A protein surface that offers an exposed strand edge beside a largely nonpolar patch poses a double chemical problem. The strand's backbone groups need hydrogen-bond partners if they are to give up water, while the patch calls for side chains of matching shape. The target here, an immunity protein Imm33 domain-containing protein from Myxococcus, presented such a site to an 86-residue minibinder. All structures and binding outcomes below were computed, and none was tested by experiment.

Target sequence: MRVAVARDIREGVMPVNGLRHAVKQGGVGWFIWPGEGPLCQDTDYFVPVCIEHLDTWCPLALPFLGLPPGWRFLTDGPYVDMWFDQKIYDLPID

Starting binder: MKEKILELVEKVNKYAEEFEIKIYLEDNHLALEFKDSDGNYKAAVLNKDTGEVFLEFPGLDDNHPIVKEIKEYLEEFAKEIKEANQ

A model of the two together, with the target as the first chain:
């Protein structure tokens, strides 16, 4: 089971940004990246990371992996913001 | 704490098509804000230090199932906080 993690997540830019797409076929639909900007459209920006190794890449994201499809989060540790994004839910990925 | 927040998400997720739903954790407050299609905001806030709860649901029928689910969740969580402060 793999999560798409931004190549530059370890540079420590806050907040950590995440969203979960619905998926049509296997997978979990997670994308995790740094900063408040939108999801980068270049798929080469992301590295597939096994969930077992996510604590090495981005431990701040671990508490949020249980969010349902369509949900998003922002966190810098103490601050947490979560919301449902209908556009993300309505556009499942393969 | 993360388990309690995910529990809240699971309870309100089924209403996410009816309401725009946001959940904040900032300072010592857990806040749920949701907005109906007319743009009216509703709020539920729990102080995680004291267990004090604030609820304001303008324009929402008291019989709406989301009201019951939020109240039950917050009462349980507030009880746990107050017992831990003993």
């Amino acid at each position: 089971m793999r999560v798409a993690v931004a190549r530059d997540i370890r540079e420590g830019v806050m907040p950590v940004n995440g969203l979960r797409h619905a998926v049509k076929q296997g997978g979990v639909g997670w994308f995790i990246w740094p900063g408040e900007g939108p999801l980068c459209q270049d798929t080469d920006y992301f590295v597939p990371v096994c969930i077992e190794h996510l604590d090495t890449w981005c431990p701040l994201a671990l508490p949020f992996l249980g969010l349902p499809p369509g949900w998003r989060f922002l966190t810098d540790g103490p601050y947490v913001d979560m919301w449902f994004d209908q556009k993300i839910y309505d556009l499942p990925i393969d | 704490m993360k388990e309690k927040i995910l529990e809240l998400v699971e309870k309100v997720n089924k209403y996410a098509e009816e309401f725009e739903i946001k959940i904040y954790l900032e300072d010592n407050h857990l806040a749920l804000e949701f907005k109906d299609s007319d743009g009216n905001y509703k709020a539920a806030v729990l102080n995680k230090d004291t267990g004090e709860v604030f609820l304001e649901f303008p324009g929402l029928d008291d019989n709406h199932p989301i009201v019951k689910e939020i109240k039950e969740y917050l009462e349980e969580f507030a009880k746990e906080i107050k017992e831990a402060n003993q």

In the starting model, the binder's first helix lay across target Pro63, Gly66, Leu67, Pro68, Trp71 and Met82. Its first strand paired with the target's, with binder Ile21, Ile23 and Leu25 making backbone hydrogen bonds to target Phe84, Met82 and Val80, respectively. A script chose the replacements, always in the binder, and each variant was made from and compared with the incumbent, the best design so far.

## Variant 1: position 9

Val9 to Ala reduced predicted binding, and the starting design remained the incumbent. Valine had reached from the helix to target Leu67, Pro68 and Trp71, whereas the alanine variant could not be placed reliably on the target. The shorter side chain probably left this nonpolar patch underfilled.

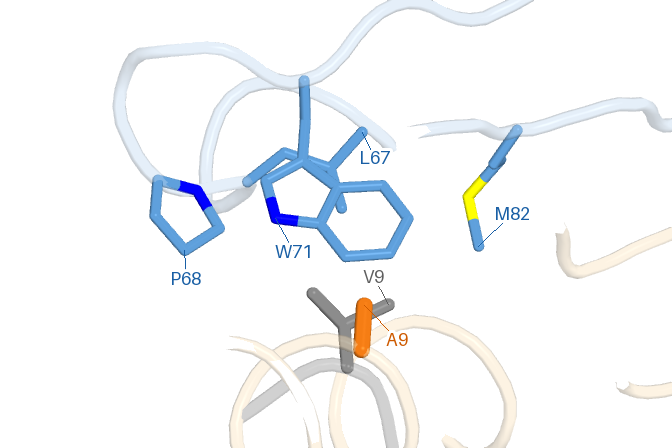
Val9 to Ala, with the old side chain in gray, the new one in orange, and target Leu67, Pro68, Trp71 and Met82 in blue. Only one of the repeated predictions is pictured each time, with dashes for its possible hydrogen bonds; a bond that most other predictions lack is treated as absent in the text.

## Variant 2: position 22

Lys22 to Arg improved predicted binding and was carried forward. On the first strand, lysine had rested against target Trp83. Arginine kept that contact and added a salt bridge to target Asp81. Both side chains are positive, so the gain plausibly came from arginine's longer reach and its flat guanidinium group, which pairs well with a carboxylate.

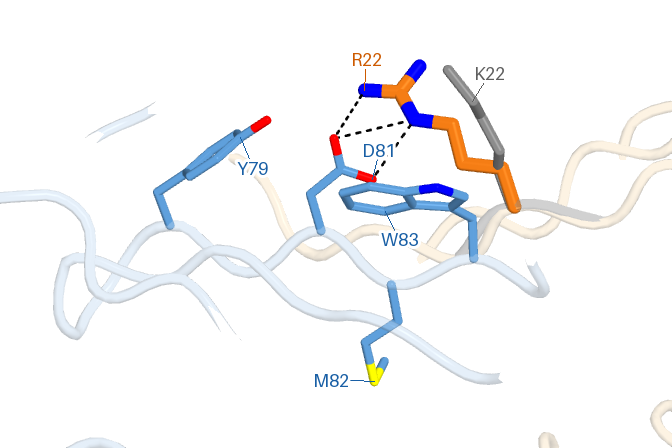
Lys22 to Arg beside target Tyr79, Asp81, Met82 and Trp83.

## Variant 3: position 22

With Arg22 to Pro, predicted affinity was far lower, so arginine stayed. No dependable bound arrangement emerged. Proline could not reproduce the salt bridge to target Asp81 and offered less reach toward Trp83. Its ring also restricts the backbone and removes an amide hydrogen, which likely distorted the pairing strand.

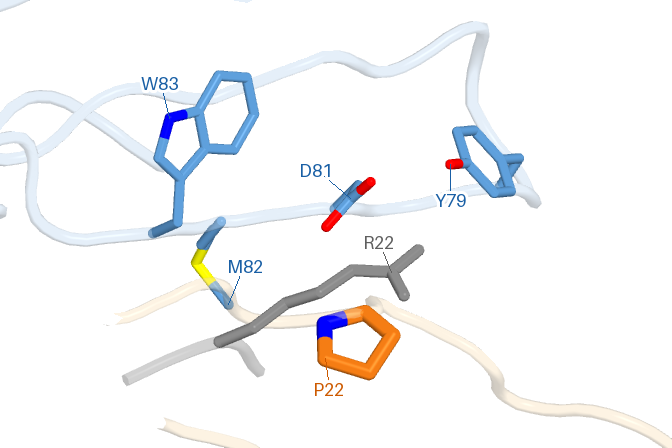
Arg22 to Pro, laid onto the earlier design's pose, near target Asp81 and Trp83.

## Variant 4: positions 6 and 9

Leu6 to Ala together with Val9 to Thr ranked far lower and was discarded. The original helix residues had covered target Gly66, Leu67, Pro68 and Trp71; the variant's placement was uncertain. Alanine removed nonpolar bulk, and threonine put a hydroxyl where a methyl had been. Either could have been responsible.

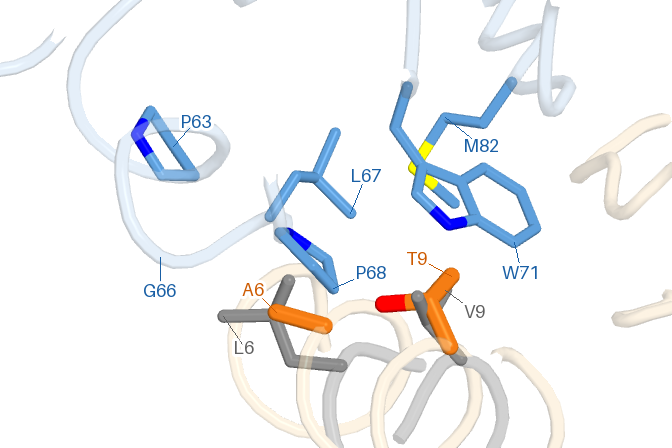
Leu6 to Ala and Val9 to Thr, with target Gly66, Leu67, Pro68 and Trp71.

## Variant 5: position 34

Phe34 to Leu outperformed the incumbent in silico and took its place. Neither side chain at this position on the binder's second strand made a lasting contact with the target, so the contacts did not explain the gain. A change in the binder's own packing was one possibility.

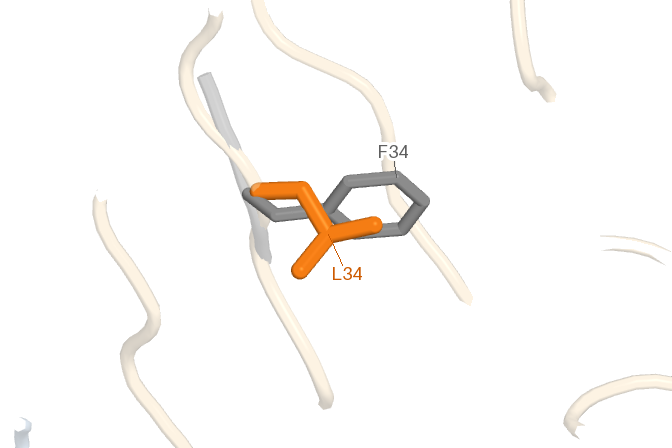
Phe34 to Leu, with no target residue near enough to be drawn.

## Variant 6: position 23

Ile23 to Tyr greatly reduced predicted binding and was not kept. Isoleucine had fitted against target Trp71 and Met82 while its backbone bonded to Met82. With tyrosine, the model gave no trustworthy complex. A long, rigid aromatic side chain was probably too much for this space in the middle of the interface.

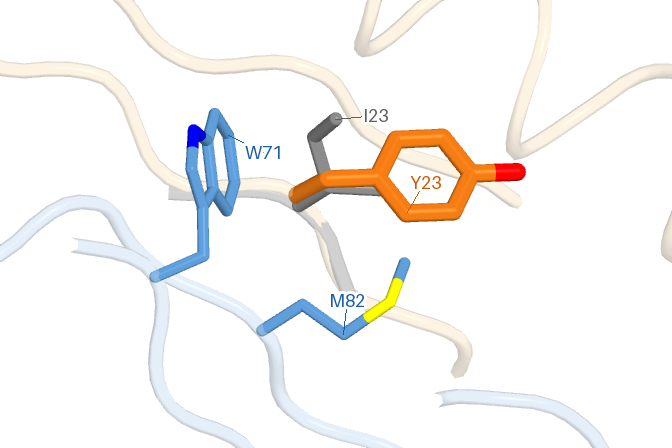
Ile23 to Tyr next to target Trp71 and Met82.

## Variant 7: positions 5, 9 and 17

The combination of Ile5 to Leu, Val9 to Leu and Glu17 to Pro ranked far lower, leaving the incumbent in place. Binder Ile5 had touched target Met82, Val9 had met the patch around target Trp71, and Glu17, in a loop, had grazed target Gln86. The variant had no well-defined binding mode. Crowding at position 9, altered branching at 5 or a stiffened loop could each have contributed.

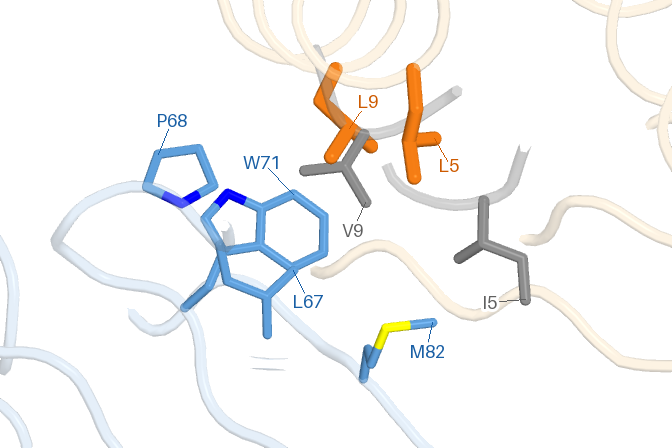
Val9 to Leu and Ile5 to Leu, laid onto the earlier design's pose, with target Leu67, Pro68, Trp71 and Met82.

## Variant 8: positions 21 and 25

Predicted affinity was much lower after Ile21 to Phe and Leu25 to Glu, and both were dropped. Phenylalanine still touched target Trp71 but lost isoleucine's backbone hydrogen bond to Phe84. Glutamate kept the backbone bond to target Val80 but lost leucine's packing there. Both ends of the pairing strand had thus given something up, and their effects could not be separated.

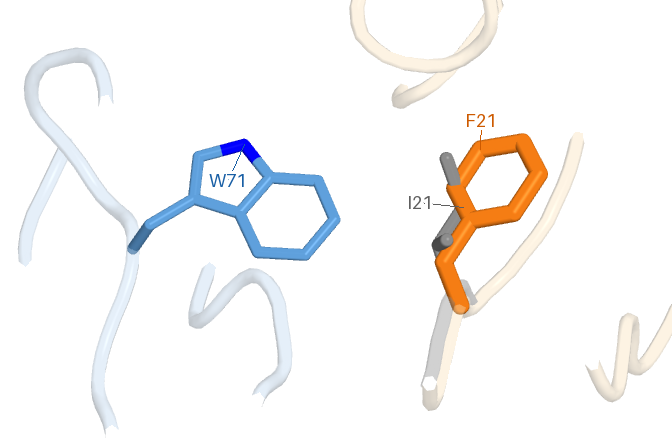
Ile21 to Phe beside target Trp71.

## Variant 9: position 21

Ile21 to Tyr, made alone, underperformed by a wide margin in silico and was rejected. Where isoleucine had lain against target Trp71 and bonded to the Phe84 backbone, no reliable contacts could now be assigned. Taken with the phenylalanine variant, this suggested that an aromatic ring here interfered with strand pairing.

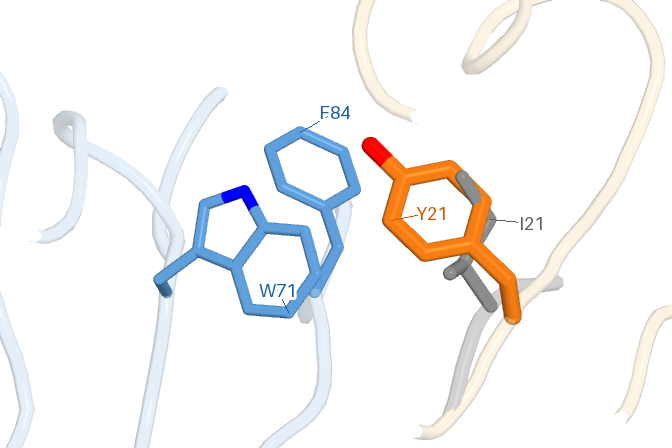
Ile21 to Tyr with target Trp71 and Phe84.

## Variant 10: positions 2 and 21

Lys2 to Met with Ile21 to Thr ranked higher and became the incumbent. At the start of the helix, methionine kept lysine's contact with target Pro63 and also reached Phe64. Threonine held the backbone bond to target Phe84 but no longer touched Trp71, while binder Asn13 regained the packing against that ring seen in the starting model. Methionine's uncharged chain may have suited its nonpolar neighbours, and threonine's beta branching may have preserved the strand, but neither replacement was tested alone.

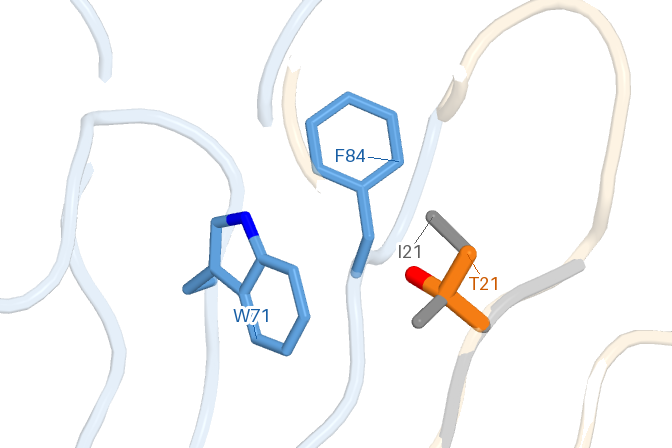
Ile21 to Thr near target Trp71 and Phe84.

## Variant 11: positions 6 and 25

Leu6 to Gln and Leu25 to Phe together reduced predicted binding, so both leucines stayed. Glutamine remained against target Gly66 and formed a hydrogen bond to its backbone, but lost contact with Leu67. Phenylalanine preserved both the packing and the backbone bond at target Val80. The new hydrogen bond may not have repaid the loss of nonpolar contact, although the larger ring at 25 could also have carried a cost.

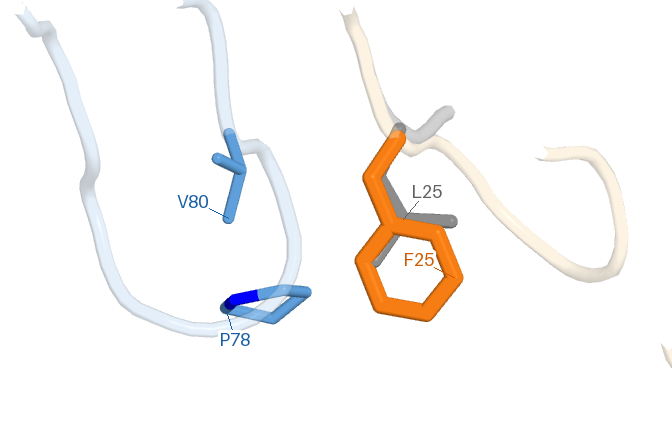
Leu25 to Phe beside target Pro78 and Val80.

## Variant 12: positions 17, 21 and 23

Glu17 to Asp, Thr21 to Ile and Ile23 to Val gave higher predicted affinity, and all three were carried forward. Aspartate gave up the marginal contact with target Gln86. Isoleucine restored packing against target Trp71 and kept the Phe84 backbone bond. Valine, though a carbon smaller than its predecessor, retained the contacts with target Trp71 and Met82. The two strand residues may have shared the space around Trp71 more comfortably, but the gain belonged to the set.

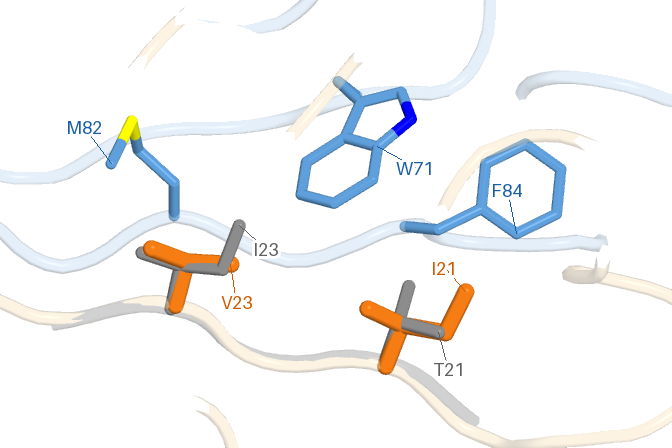
Ile23 to Val and Thr21 to Ile, with target Trp71, Met82 and Phe84.

## Variant 13: positions 5, 24 and 25

A variant carrying Ile5 to Leu, Tyr24 to Phe and Leu25 to Glu ranked far lower and was set aside. The new residues still met target Met82, Asp81 and Val80, respectively, so the contacts offered no clear explanation. Glutamate at 25 had now appeared in two large losses, hinting that a charge beside nonpolar target Val80, close to acidic Asp81, was costly.

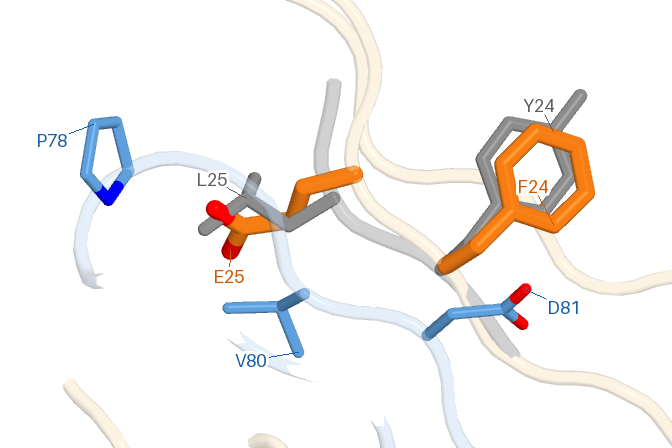
Leu25 to Glu and Tyr24 to Phe near target Pro78, Val80 and Asp81.

## Variant 14: positions 6, 16 and 23

Leu6 to Met, Ala16 to Gly and Val23 to Thr sharply reduced predicted binding, and the incumbent stood. Methionine kept leucine's contacts, but glycine only brushed target Phe84 and Gln86, where alanine had sat against Phe84. Threonine held target Met82 and lost Trp71. Binder Asn13 also lost its packing against Trp71, and Leu25 its packing against target Val80, which binder Met2 now reached. Thinner coverage of the two aromatic rings was a plausible cause.

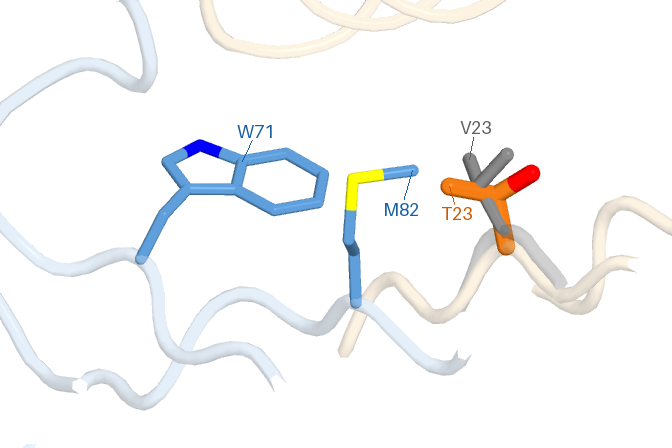
Val23 to Thr beside target Trp71 and Met82.

## Variant 15: positions 5, 21 and 25

Ile5 to Leu, Ile21 to Gln and Leu25 to Met underperformed in silico and were not adopted. Each kept its predecessor's contacts. Elsewhere, binder Met2 gained target Val80, and binder Asn13 stopped packing against target Trp71. Glutamine lacks the beta branching that favors a strand, which may have mattered, but these contact changes did not single out a cause.

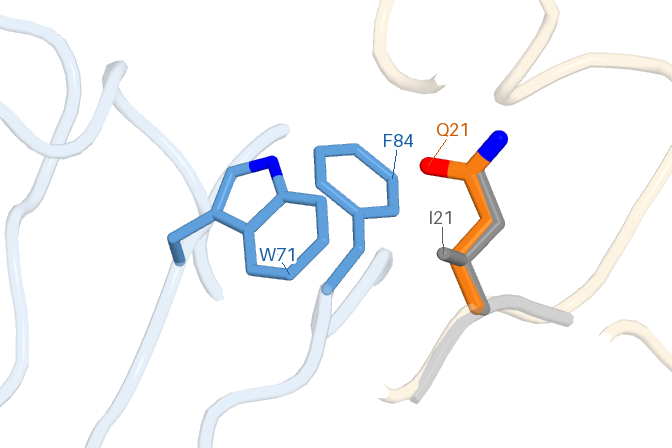
Ile21 to Gln with target Trp71 and Phe84.

## Variant 16: position 9

Val9 to Ala, repeated on the current incumbent, gave far lower predicted affinity, and valine was retained. This time the contacts could be read: alanine touched target Trp71 but not Leu67 or Pro68. Binder Val12 also lost Trp71, and binder Leu6 moved from target Gly66 toward Pro63 and Phe64. Valine's two methyl groups therefore seemed to help seat the whole helix.

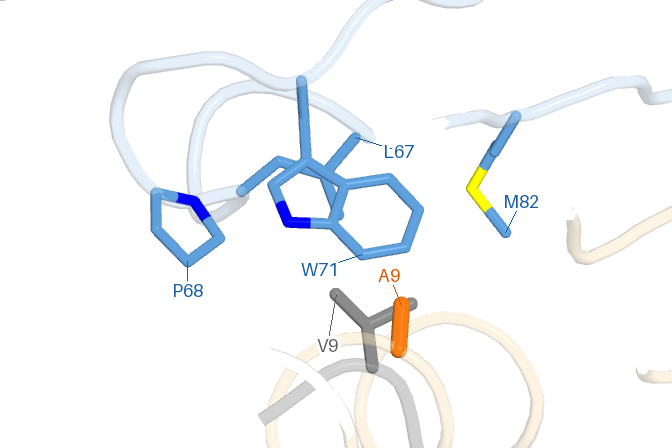
Val9 to Ala among target Leu67, Pro68, Trp71 and Met82.

## Variant 17: positions 2, 6 and 10

With Met2 to Phe, Leu6 to Pro and Glu10 to Ala, the design ranked far lower and was discarded. None of the new residues held a steady contact, whereas Met2 and Leu6 had covered target Pro63, Phe64, Gly66 and Leu67, and Glu10 had skimmed target Gly66 and Pro68. Binder Val12 and Asn13 lost their packing against target Trp71 as well. Proline disrupting the helix would fit so broad a loss, though it was not isolated.

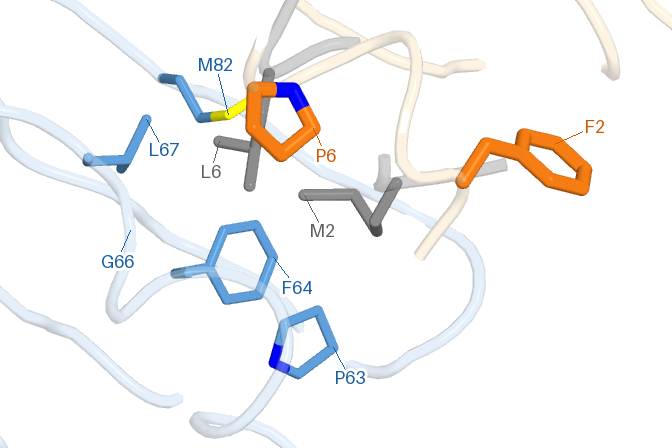
Leu6 to Pro and Met2 to Phe, with target Pro63, Phe64, Gly66 and Leu67.

## Variant 18: positions 22 and 25

Arg22 to Tyr plus Leu25 to Asn strongly reduced predicted binding, and neither was kept. Tyrosine still lay against target Trp83 but could not form the salt bridge to Asp81. Asparagine kept leucine's contacts with target Val80, while setting a polar amide against it. Losing the charge pair probably contributed, in keeping with the earlier gain from arginine.

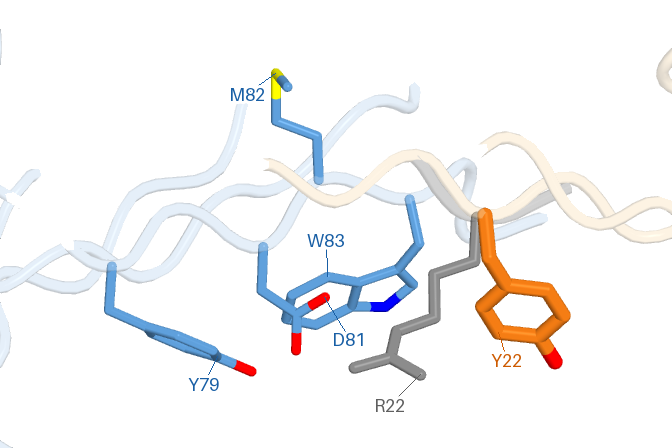
Arg22 to Tyr beside target Tyr79, Asp81, Met82 and Trp83.

## Variant 19: positions 10 and 23

Glu10 to Met with Val23 to Ala ranked lower, so the incumbent held. Methionine turned a glancing contact with target Pro68 into proper packing. Alanine kept the backbone bond to target Met82 but lost side-chain contact with both Met82 and Trp71. The helix contacts shifted too: binder Met2 and Leu6 found new partners, while Leu6, Val9 and Val12 lost target Gly66, Pro68 and Trp71, respectively. A gap at the centre probably outweighed the added contact at the rim.

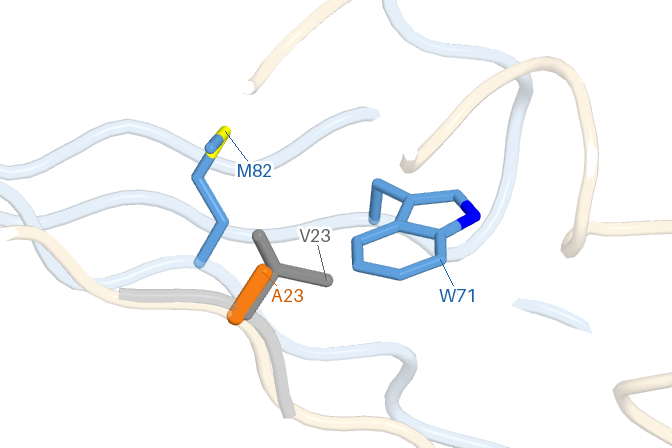
Val23 to Ala next to target Trp71 and Met82.

## What the predictions favored

The best design was variant 12, which ranked far higher than the start and had a confidently predicted interface. It carried Lys2 to Met, Glu17 to Asp, Lys22 to Arg, Ile23 to Val and Phe34 to Leu, with position 21 back at isoleucine.

Final binder: MMEKILELVEKVNKYADEFEIRVYLEDNHLALELKDSDGNYKAAVLNKDTGEVFLEFPGLDDNHPIVKEIKEYLEEFAKEIKEANQ

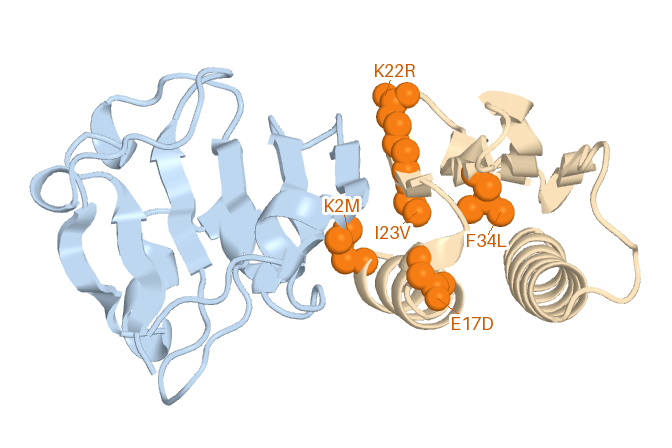
The whole final complex, with the target in pale blue, the binder in pale orange and the side chains that differ from the start as orange spheres.

The predictions favored a binder that paired its strand with the backbone of target Val80, Met82 and Phe84 and surrounded Trp71 with moderately sized side chains. On the strand, that meant a beta-branched residue at 21, valine or isoleucine at 23, and leucine at 25 against target Val80. Arginine was preferred at 22, where it met both target Asp81 and Trp83.

On the helix, the models favored valine at 9 against target Leu67, Pro68 and Trp71, supported by nonpolar Met2, Ile5, Leu6 and Val12. Binder Asn13 supplied a hydrogen bond to target Trp71, and Ala16 in the following loop covered target Phe84. Among interface positions, the evidence was firmest for 9, 21, 22 and 23, which were each changed alone.

The predictions argued against aromatic rings at 21 or 23, alanine at 9 and proline in the pairing strand. Less directly, because the replacements came in groups, they also disfavored proline within the helix, alanine or threonine at 23, and a charged or polar side chain at 25.